# Recognizing a strand edge on a DUF600 family protein

The edge of a β-sheet offers hydrogen bonds that almost any extended chain could satisfy. A binder must pair with that backbone in a definite register while accommodating the side chains around it, here a mixture of carboxylates, lysines and aromatic rings. The target was a DUF600 family protein from Sphaerotilaceae, possibly a single domain of it, and the binder was a 79-residue miniprotein. All structures and binding effects described here were computed, and none was measured in a laboratory.

Target sequence: MSIELQVKILNDLVEIMNACSGGKYEEMWCIFSLEDPDAAWSVETKFKFIRDGNQESEFLRDPQDRIADHVVELHRLMKAHTGGTWKSFELRVGPDGKAKTKFSY

Starting binder: NPPTVSAVLVRIRSSSGRPRRVRVEIRYRDRDGRVLAVKRVFLGNKPVSEILLDEPAVRVDVTVEADAGDVTVRLELLN

Folding the sequences together gives this model.
Amino acid sequence: MSIELQVKILNDLVEIMNACSGGKYEEMWCIFSLEDPDAAWSVETKFKFIRDGNQESEFLRDPQDRIADHVVELHRLMKAHTGGTWKSFELRVGPDGKAKTKFSY
Amino acid sequence: NPPTVSAVLVRIRSSSGRPRRVRVEIRYRDRDGRVLAVKRVFLGNKPVSEILLDEPAVRVDVTVEADAGDVTVRLELLN
């Protein structure tokens, strides 16, 4: 089911973000941007988190090389499911540990 | 005023002709060397890409990593 796959992808991205922050954050977020989804795509990440009241910027490390494939697949699934063609989304995890998304078109 | 950077142009050539992924890491720095922001870009078999910066920057540090050693990468900072 497309929604279940979309949720699984988002959870995997949160796991990558959590590992990258060392699990020590008051809040973390990443903006994922996709260019040319139907061709030789590019995926951009901008990752930030708040620790000890300070905002830090860090590269979203991806030792298993999963991020780009996840972002491309999420775009494909959402386009097939809703017809929407977002250009970027923010994935945010706050102090309550709940993940939230905001898609930009 | 010192010149600013608004984009990074990345040119990728594989001597084998095989598609290769390239990862580009960009650090935006102020003149004191503090990192203001970072951006990581994955390029999937894209021979030329223009990576736009979110805002003009006085200093950027760019690091490039490719999947294999048969890749030549050329970088150009654009203002």

In the starting model, the binder's third strand ran along target W41 to T45, with binder R40, F42 and G44 supplying backbone hydrogen bonds. Its second strand reached target F59 and D69. Each mutant was compared with its parent, the best design up to that point, and all substitutions were in the binder.

## L43D/I51A

Consider first L43D/I51A. Binder L43, on the third strand, grazed target W41 and S42, while I51, on the fourth, had no lasting contact. The pair was predicted to hurt binding, and the mutant could not be placed reliably. A new carboxylate may have been unwelcome near an acidic surface, or the smaller side chains may have weakened the binder's own sheet.

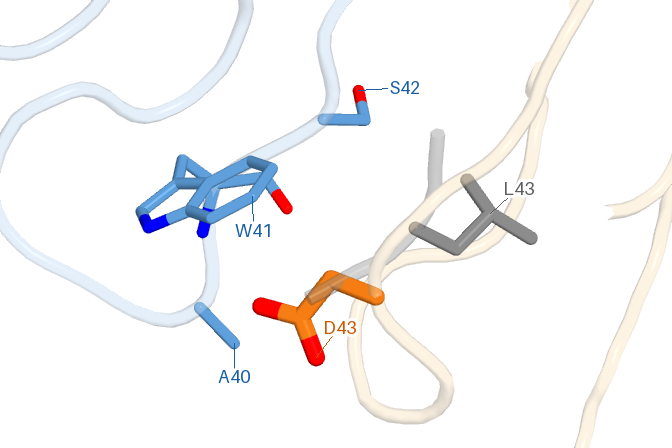
L43D on the parent's pose near target A40, W41 and S42, with the old side chain gray, the new one orange and target residues blue. Throughout, dashed lines are the polar contacts of just the one model drawn; the discussion ignores those that don't recur across predictions.

## K39V/D54L

Binder K39, on the third strand, formed a salt bridge with target E44. Binder D54, in a loop, paired with target K46 but also lay near the like charge of E44. Compared with the parent, K39V/D54L was predicted to reduce affinity. No dependable pose emerged, plausibly because aliphatic side chains could replace neither ion pair.

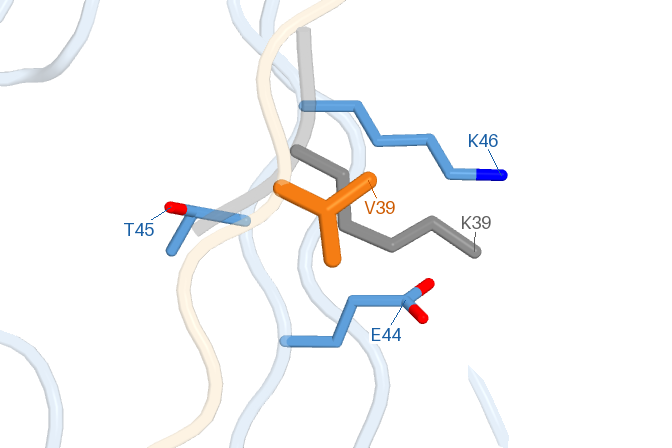
K39V beside target E44, T45 and K46.

## N45R

Binding was evaluated for N45R, at a loop position that only brushed target A40. The substitution hurt predicted binding and left the docking uncertain. So marginal an original contact did not explain the loss.

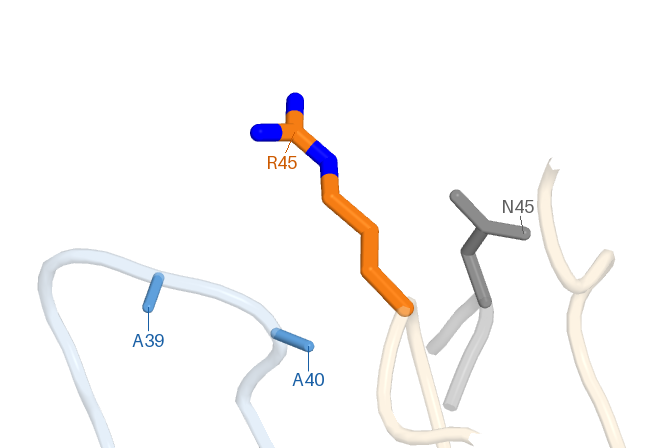
N45R near target A39 and A40.

## V41R

Binder V41, in the middle of the pairing strand, rested against target E44. With V41R, recognition was expected to deteriorate, and no well-defined complex formed. Although arginine might seem a natural partner for glutamate, a long, flexible side chain may have suited this position less than a compact, β-branched one.

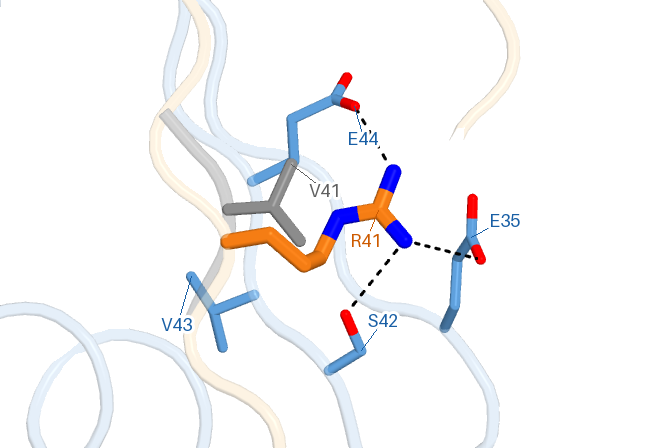
V41R with target E35, S42, V43 and E44.

## K39D/R40N

K39D/R40N altered neighbors on the third strand. Binder K39 paired with target E44, while R40 hydrogen-bonded to target T45 and the backbone of L60. Predicted binding suffered, and the mutant's position was unresolved. Aspartate would face a like charge and asparagine lacks arginine's reach, so either could have been responsible.

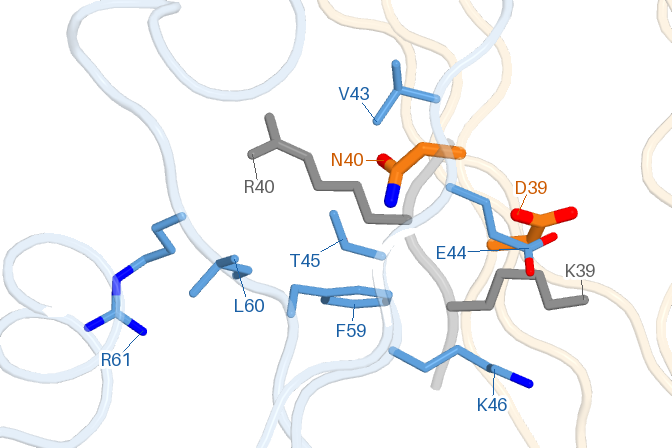
K39D/R40N laid onto the parent's pose, near target E44, T45, F59 and L60.

## K46L

Binder K46, on the fourth strand, lay against target A40. Relative to the parent, K46L was predicted to lower affinity, and it yielded no trustworthy pose. Leucine could in principle cover an alanine, so the loss suggested a role for the positive charge, with target E35 and D36 nearby.

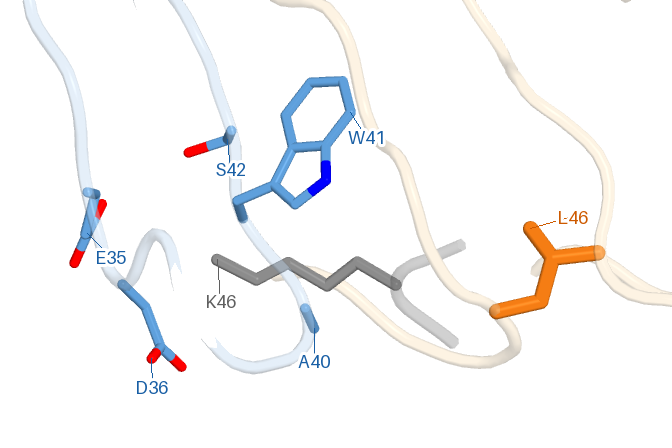
K46L near target E35, D36, A40 and S42.

## R40P

R40P was assessed at the residue whose backbone paired with target T45 and which also bonded to L60. It impaired modelled binding, leaving no convincing arrangement of the chains. Proline lacks an amide hydrogen and distorts strands, and, like the earlier asparagine, it could not reproduce arginine's long polar reach.

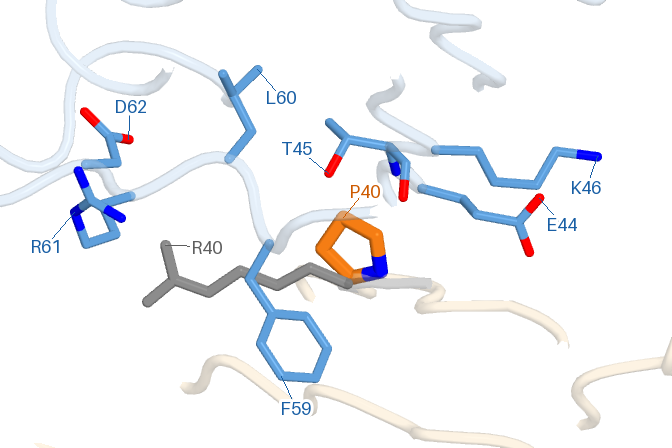
R40P laid onto the parent's pose, beside target T45, F59 and L60.

## E25Q

Binder E25, on the second strand, leaned on the ring of target F59. Once E25Q was made, predicted recognition improved greatly, and this mutant became the parent. Glutamine kept the ring contact, and the backbone of binder V38 gained a hydrogen bond to target S57. As the two side chains are nearly the same shape, the likely benefit was removal of a negative charge from beside an aromatic ring on an acidic surface.

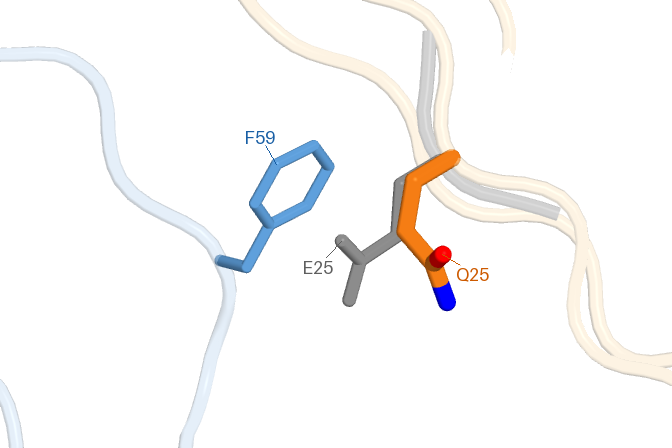
E25Q against target F59.

## R21H/L43V

Next came R21H/L43V. In the new parent, binder R21 reached from the second strand to lie on target W41 and form salt bridges with D65 and D69, while binder L43 touched target S42. The pair was predicted to hurt binding severely, and no reliable pose remained. Histidine, shorter and mostly neutral, probably could not sustain those ion pairs, though valine may have contributed.

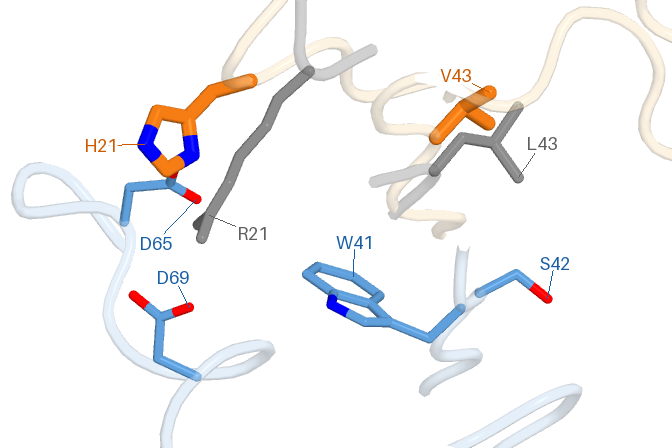
R21H/L43V laid onto the parent's pose, with target W41, S42, D65 and D69.

## L43I

L43I exchanged the leucine touching target S42 for its isomer. Affinity was predicted to fall below the parent's. Isoleucine only skimmed target W41 and S42, and the bond between binder V38 and target S57 disappeared, although binder F42 gained contacts with target T45 and D62. Every mutant that replaced this leucine fared worse, suggesting that its particular shape mattered.

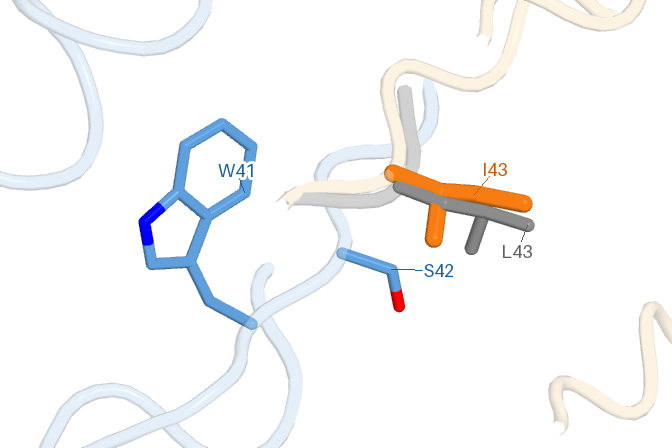
L43I beside target W41 and S42.

## R27K

Binding was evaluated for R27K, at a second-strand position that lay on target F59. The computed loss was large. Lysine still touched the ring, but binder V38 lost its bond to target S57. Because the charge was conserved, the important feature was probably arginine's flat guanidinium group, which can stack on aromatic rings as an ammonium group cannot.

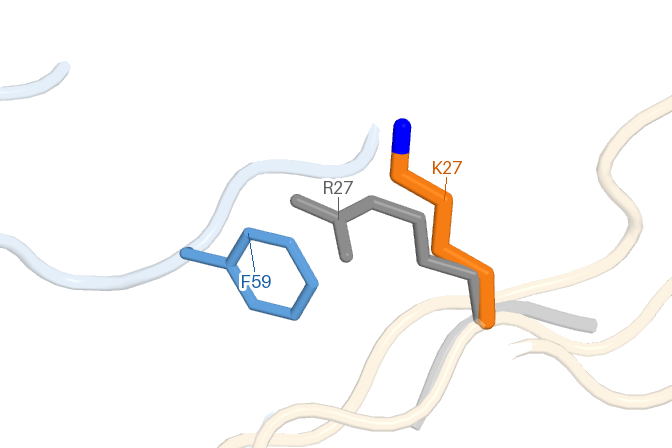
R27K against target F59.

## Q25M/A37L

Binder Q25 contacted target F59, and binder A37, on the third strand, just reached target S57. With Q25M/A37L in place, recognition was expected to weaken. Methionine retained the ring contact and leucine met target K46. The added nonpolar bulk apparently brought no net benefit, but the contacts did not reveal which substitution was costly.

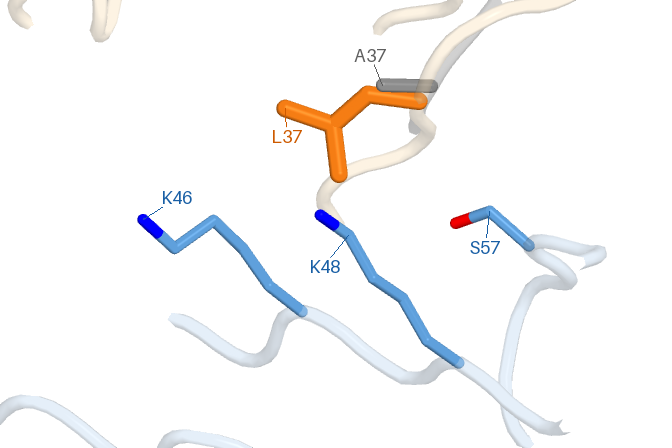
A37L near target K46, K48 and S57.

## G44Q/K46W

Take G44Q/K46W. Binder G44 paired with the backbone of target W41. In this parent, binder K46 formed salt bridges with target E35 and D36, hydrogen-bonded to S42 and touched A40. Predicted binding dropped sharply. Glutamine preserved the backbone pairing and rested on target W41, whereas tryptophan found no stable partner, and the bond from binder V38 to target S57 was lost. Forfeiting the lysine's polar network was a likely cause, consistent with K46L, though replacing glycine may also have been costly.

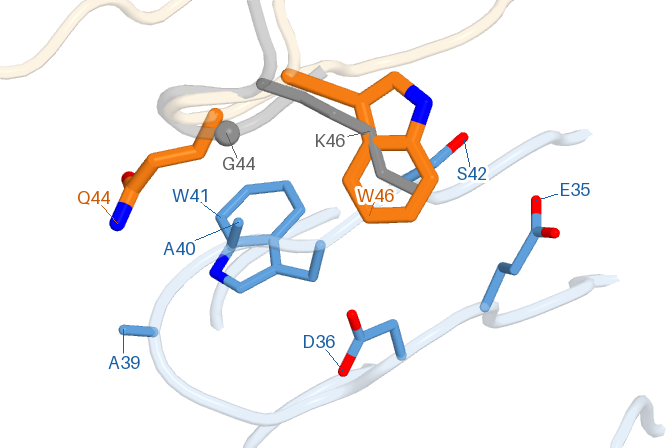
G44Q/K46W with target E35, D36, A40, W41 and S42.

## K39N

Binder K39 lay along target E44 and K46, forming a salt bridge with the glutamate. Compared with the parent, K39N was predicted to reduce affinity. Asparagine hydrogen-bonded to target E44 and still touched target K46, but binder V38 lost its bond to S57. A neutral hydrogen bond seemed a poor replacement for the ion pair, in keeping with the earlier mutants that lacked this lysine.

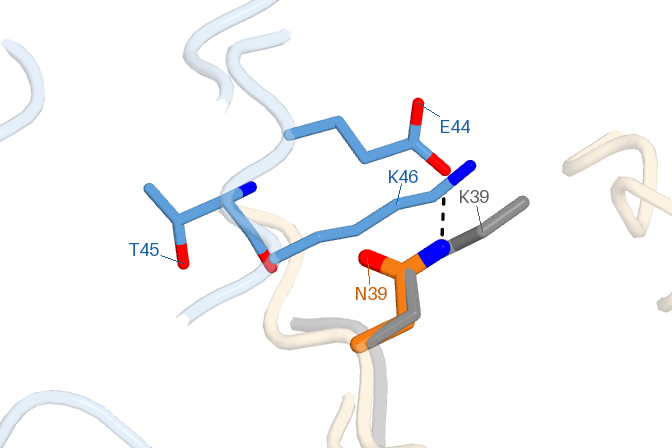
K39N beside target E44, T45 and K46.

## R21Q

R21Q was evaluated alone, at the arginine that spanned target W41, D65 and D69. It greatly harmed predicted binding, and the complex lost its definition. Losing this arginine was therefore sufficient without any change at binder L43. Neither glutamine nor histidine offers a long, permanently charged side chain, which this acidic patch appeared to require.

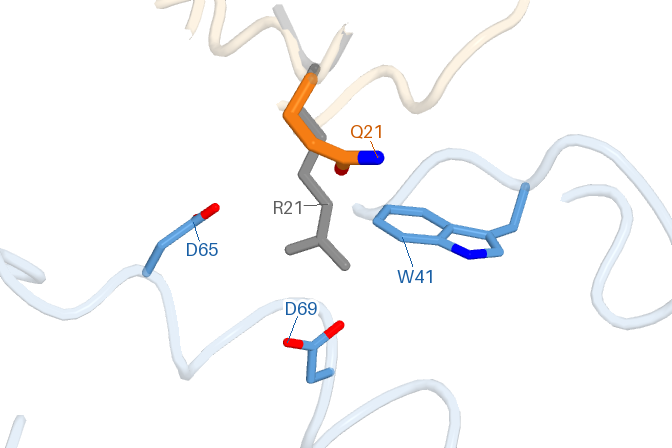
R21Q laid onto the parent's pose, with target W41, D65 and D69.

## L36F/P47F

Binder L36, on the third strand, made glancing contact with target S57, and P47, on the fourth, had no persistent partner. With L36F/P47F, recognition was predicted to improve, and both substitutions were carried forward.

The backbone of binder F36 now bonded to target S57 in place of V38, while F47 remained without steady contact. Binder E55 gained salt bridges with target K46 and K48, and binder K46 lost its bridge to target E35. The benefit may have come indirectly from an adjustment of the binder's sheet, and could not be assigned to either phenylalanine.

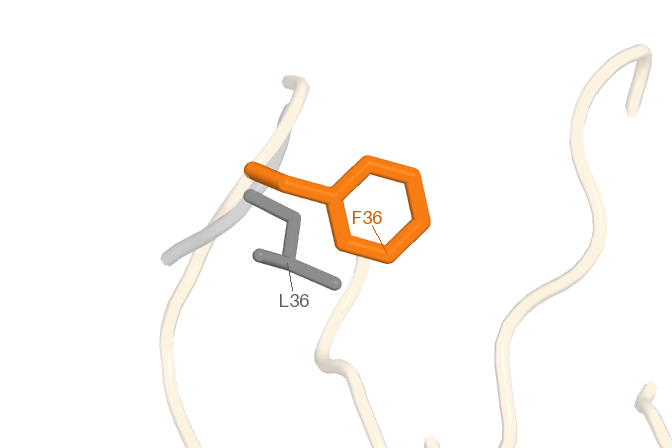
L36F, with no target residue close enough to be drawn.

## G44P

Consider G44P, at the glycine that paired with the backbone of target W41. It was predicted to hurt binding badly. The binder shifted, and proline touched target A40 without restoring the pairing. Binder R21 lost its hold on target W41, D65 and D69, and new contacts, such as binder R23 on W41, did not compensate. Proline's rigid ring and missing amide hydrogen probably disrupted the end of the paired strand.

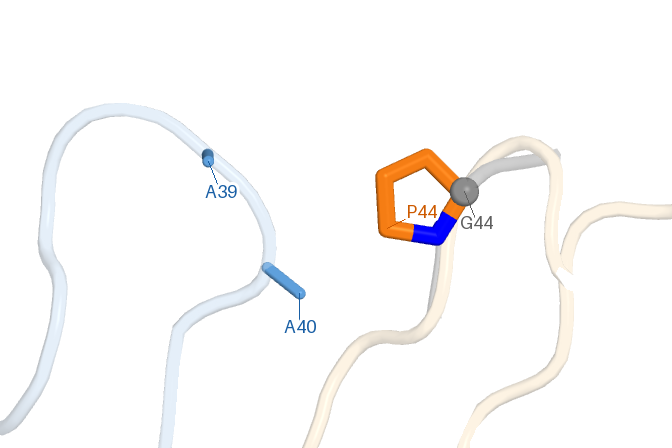
G44P near target A39 and A40, with the parent laid onto the new pose.

## V41T

V41T placed a hydroxyl on the β-branched binder residue that rested against target E44. It was predicted to enhance affinity over the parent, and this mutant took its place.

The binder moved, and the strand pairing slipped by one residue. Binder T41 now paired with the backbone of target V43 and nestled against W41 and A68. Binder R27 gained a salt bridge with target E58 and R23 settled against target D65, while F36 lost its bond to S57. Unlike arginine, threonine kept valine's compact, strand-favoring shape. The gain probably belonged to the whole rearrangement, although the contacts did not explain why a hydroxyl prompted it.

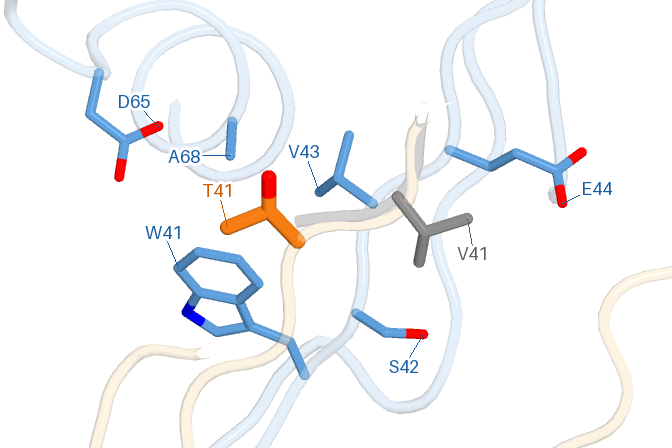
V41T with target W41, V43, E44 and A68.

## A37P/V38I

Binding was evaluated for A37P/V38I. In the shifted pose, binder A37 lay against target E58 and F59, and V38 against target E44 and K46. The pair hurt predicted binding. Isoleucine kept valine's partners and proline added target S57, but binder R21 no longer lay on target W41, nor binder D54 on target K46. Proline may have strained the strand, or isoleucine crowded it. The parent was retained.

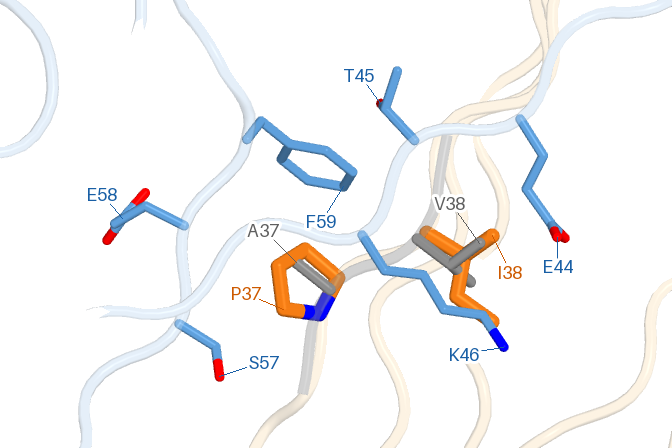
A37P/V38I near target E44, K46, S57, E58 and F59.

## What the site asks of a binder

The best design carried E25Q/L36F/V41T/P47F. It had a confidently modelled interface and was predicted to bind far better than the starting binder.

Final binder: NPPTVSAVLVRIRSSSGRPRRVRVQIRYRDRDGRVFAVKRTFLGNKFVSEILLDEPAVRVDVTVEADAGDVTVRLELLN

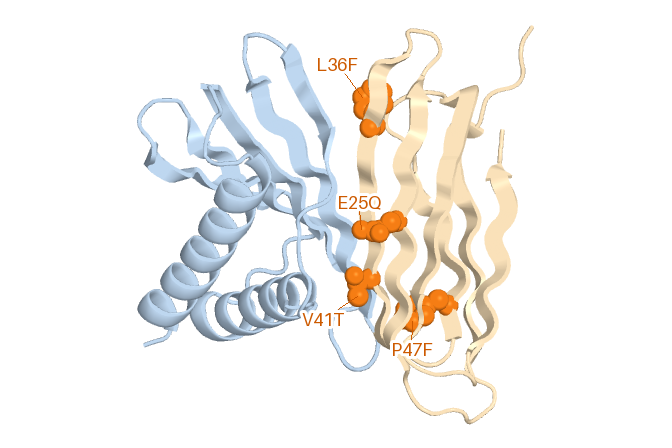
The final complex, with the target pale blue, the binder pale orange and the side chains that differ from the start as orange spheres.

The predictions favored an uninterrupted strand along the target's edge, with binder K39, T41 and L43 pairing with target T45, V43 and W41. Position 41 suited a small, β-branched residue, with threonine preferred, and position 43 suited leucine. Binder F47 added cover over target A40 and W41, though its benefit was never separated from that of F36.

Around this strand, the models favored complementary charge. Binder R21 bridged target D65 and D69 while lying on W41, supported by R23 at D65. Binder R40 engaged target E35 and E44, and binder D54 met target K46 and K48. Target F59 was best served by neutral glutamine at binder position 25 and arginine at 27. Lysines were preferred at binder positions 39 and 46, although both were tested only before the register changed.

The predictions argued against proline in the pairing strand, a carboxylate at position 25, and the exchange of charge-paired residues for neutral or nonpolar ones. Even close analogues, such as lysine for R27 or isoleucine for L43, were predicted to weaken binding.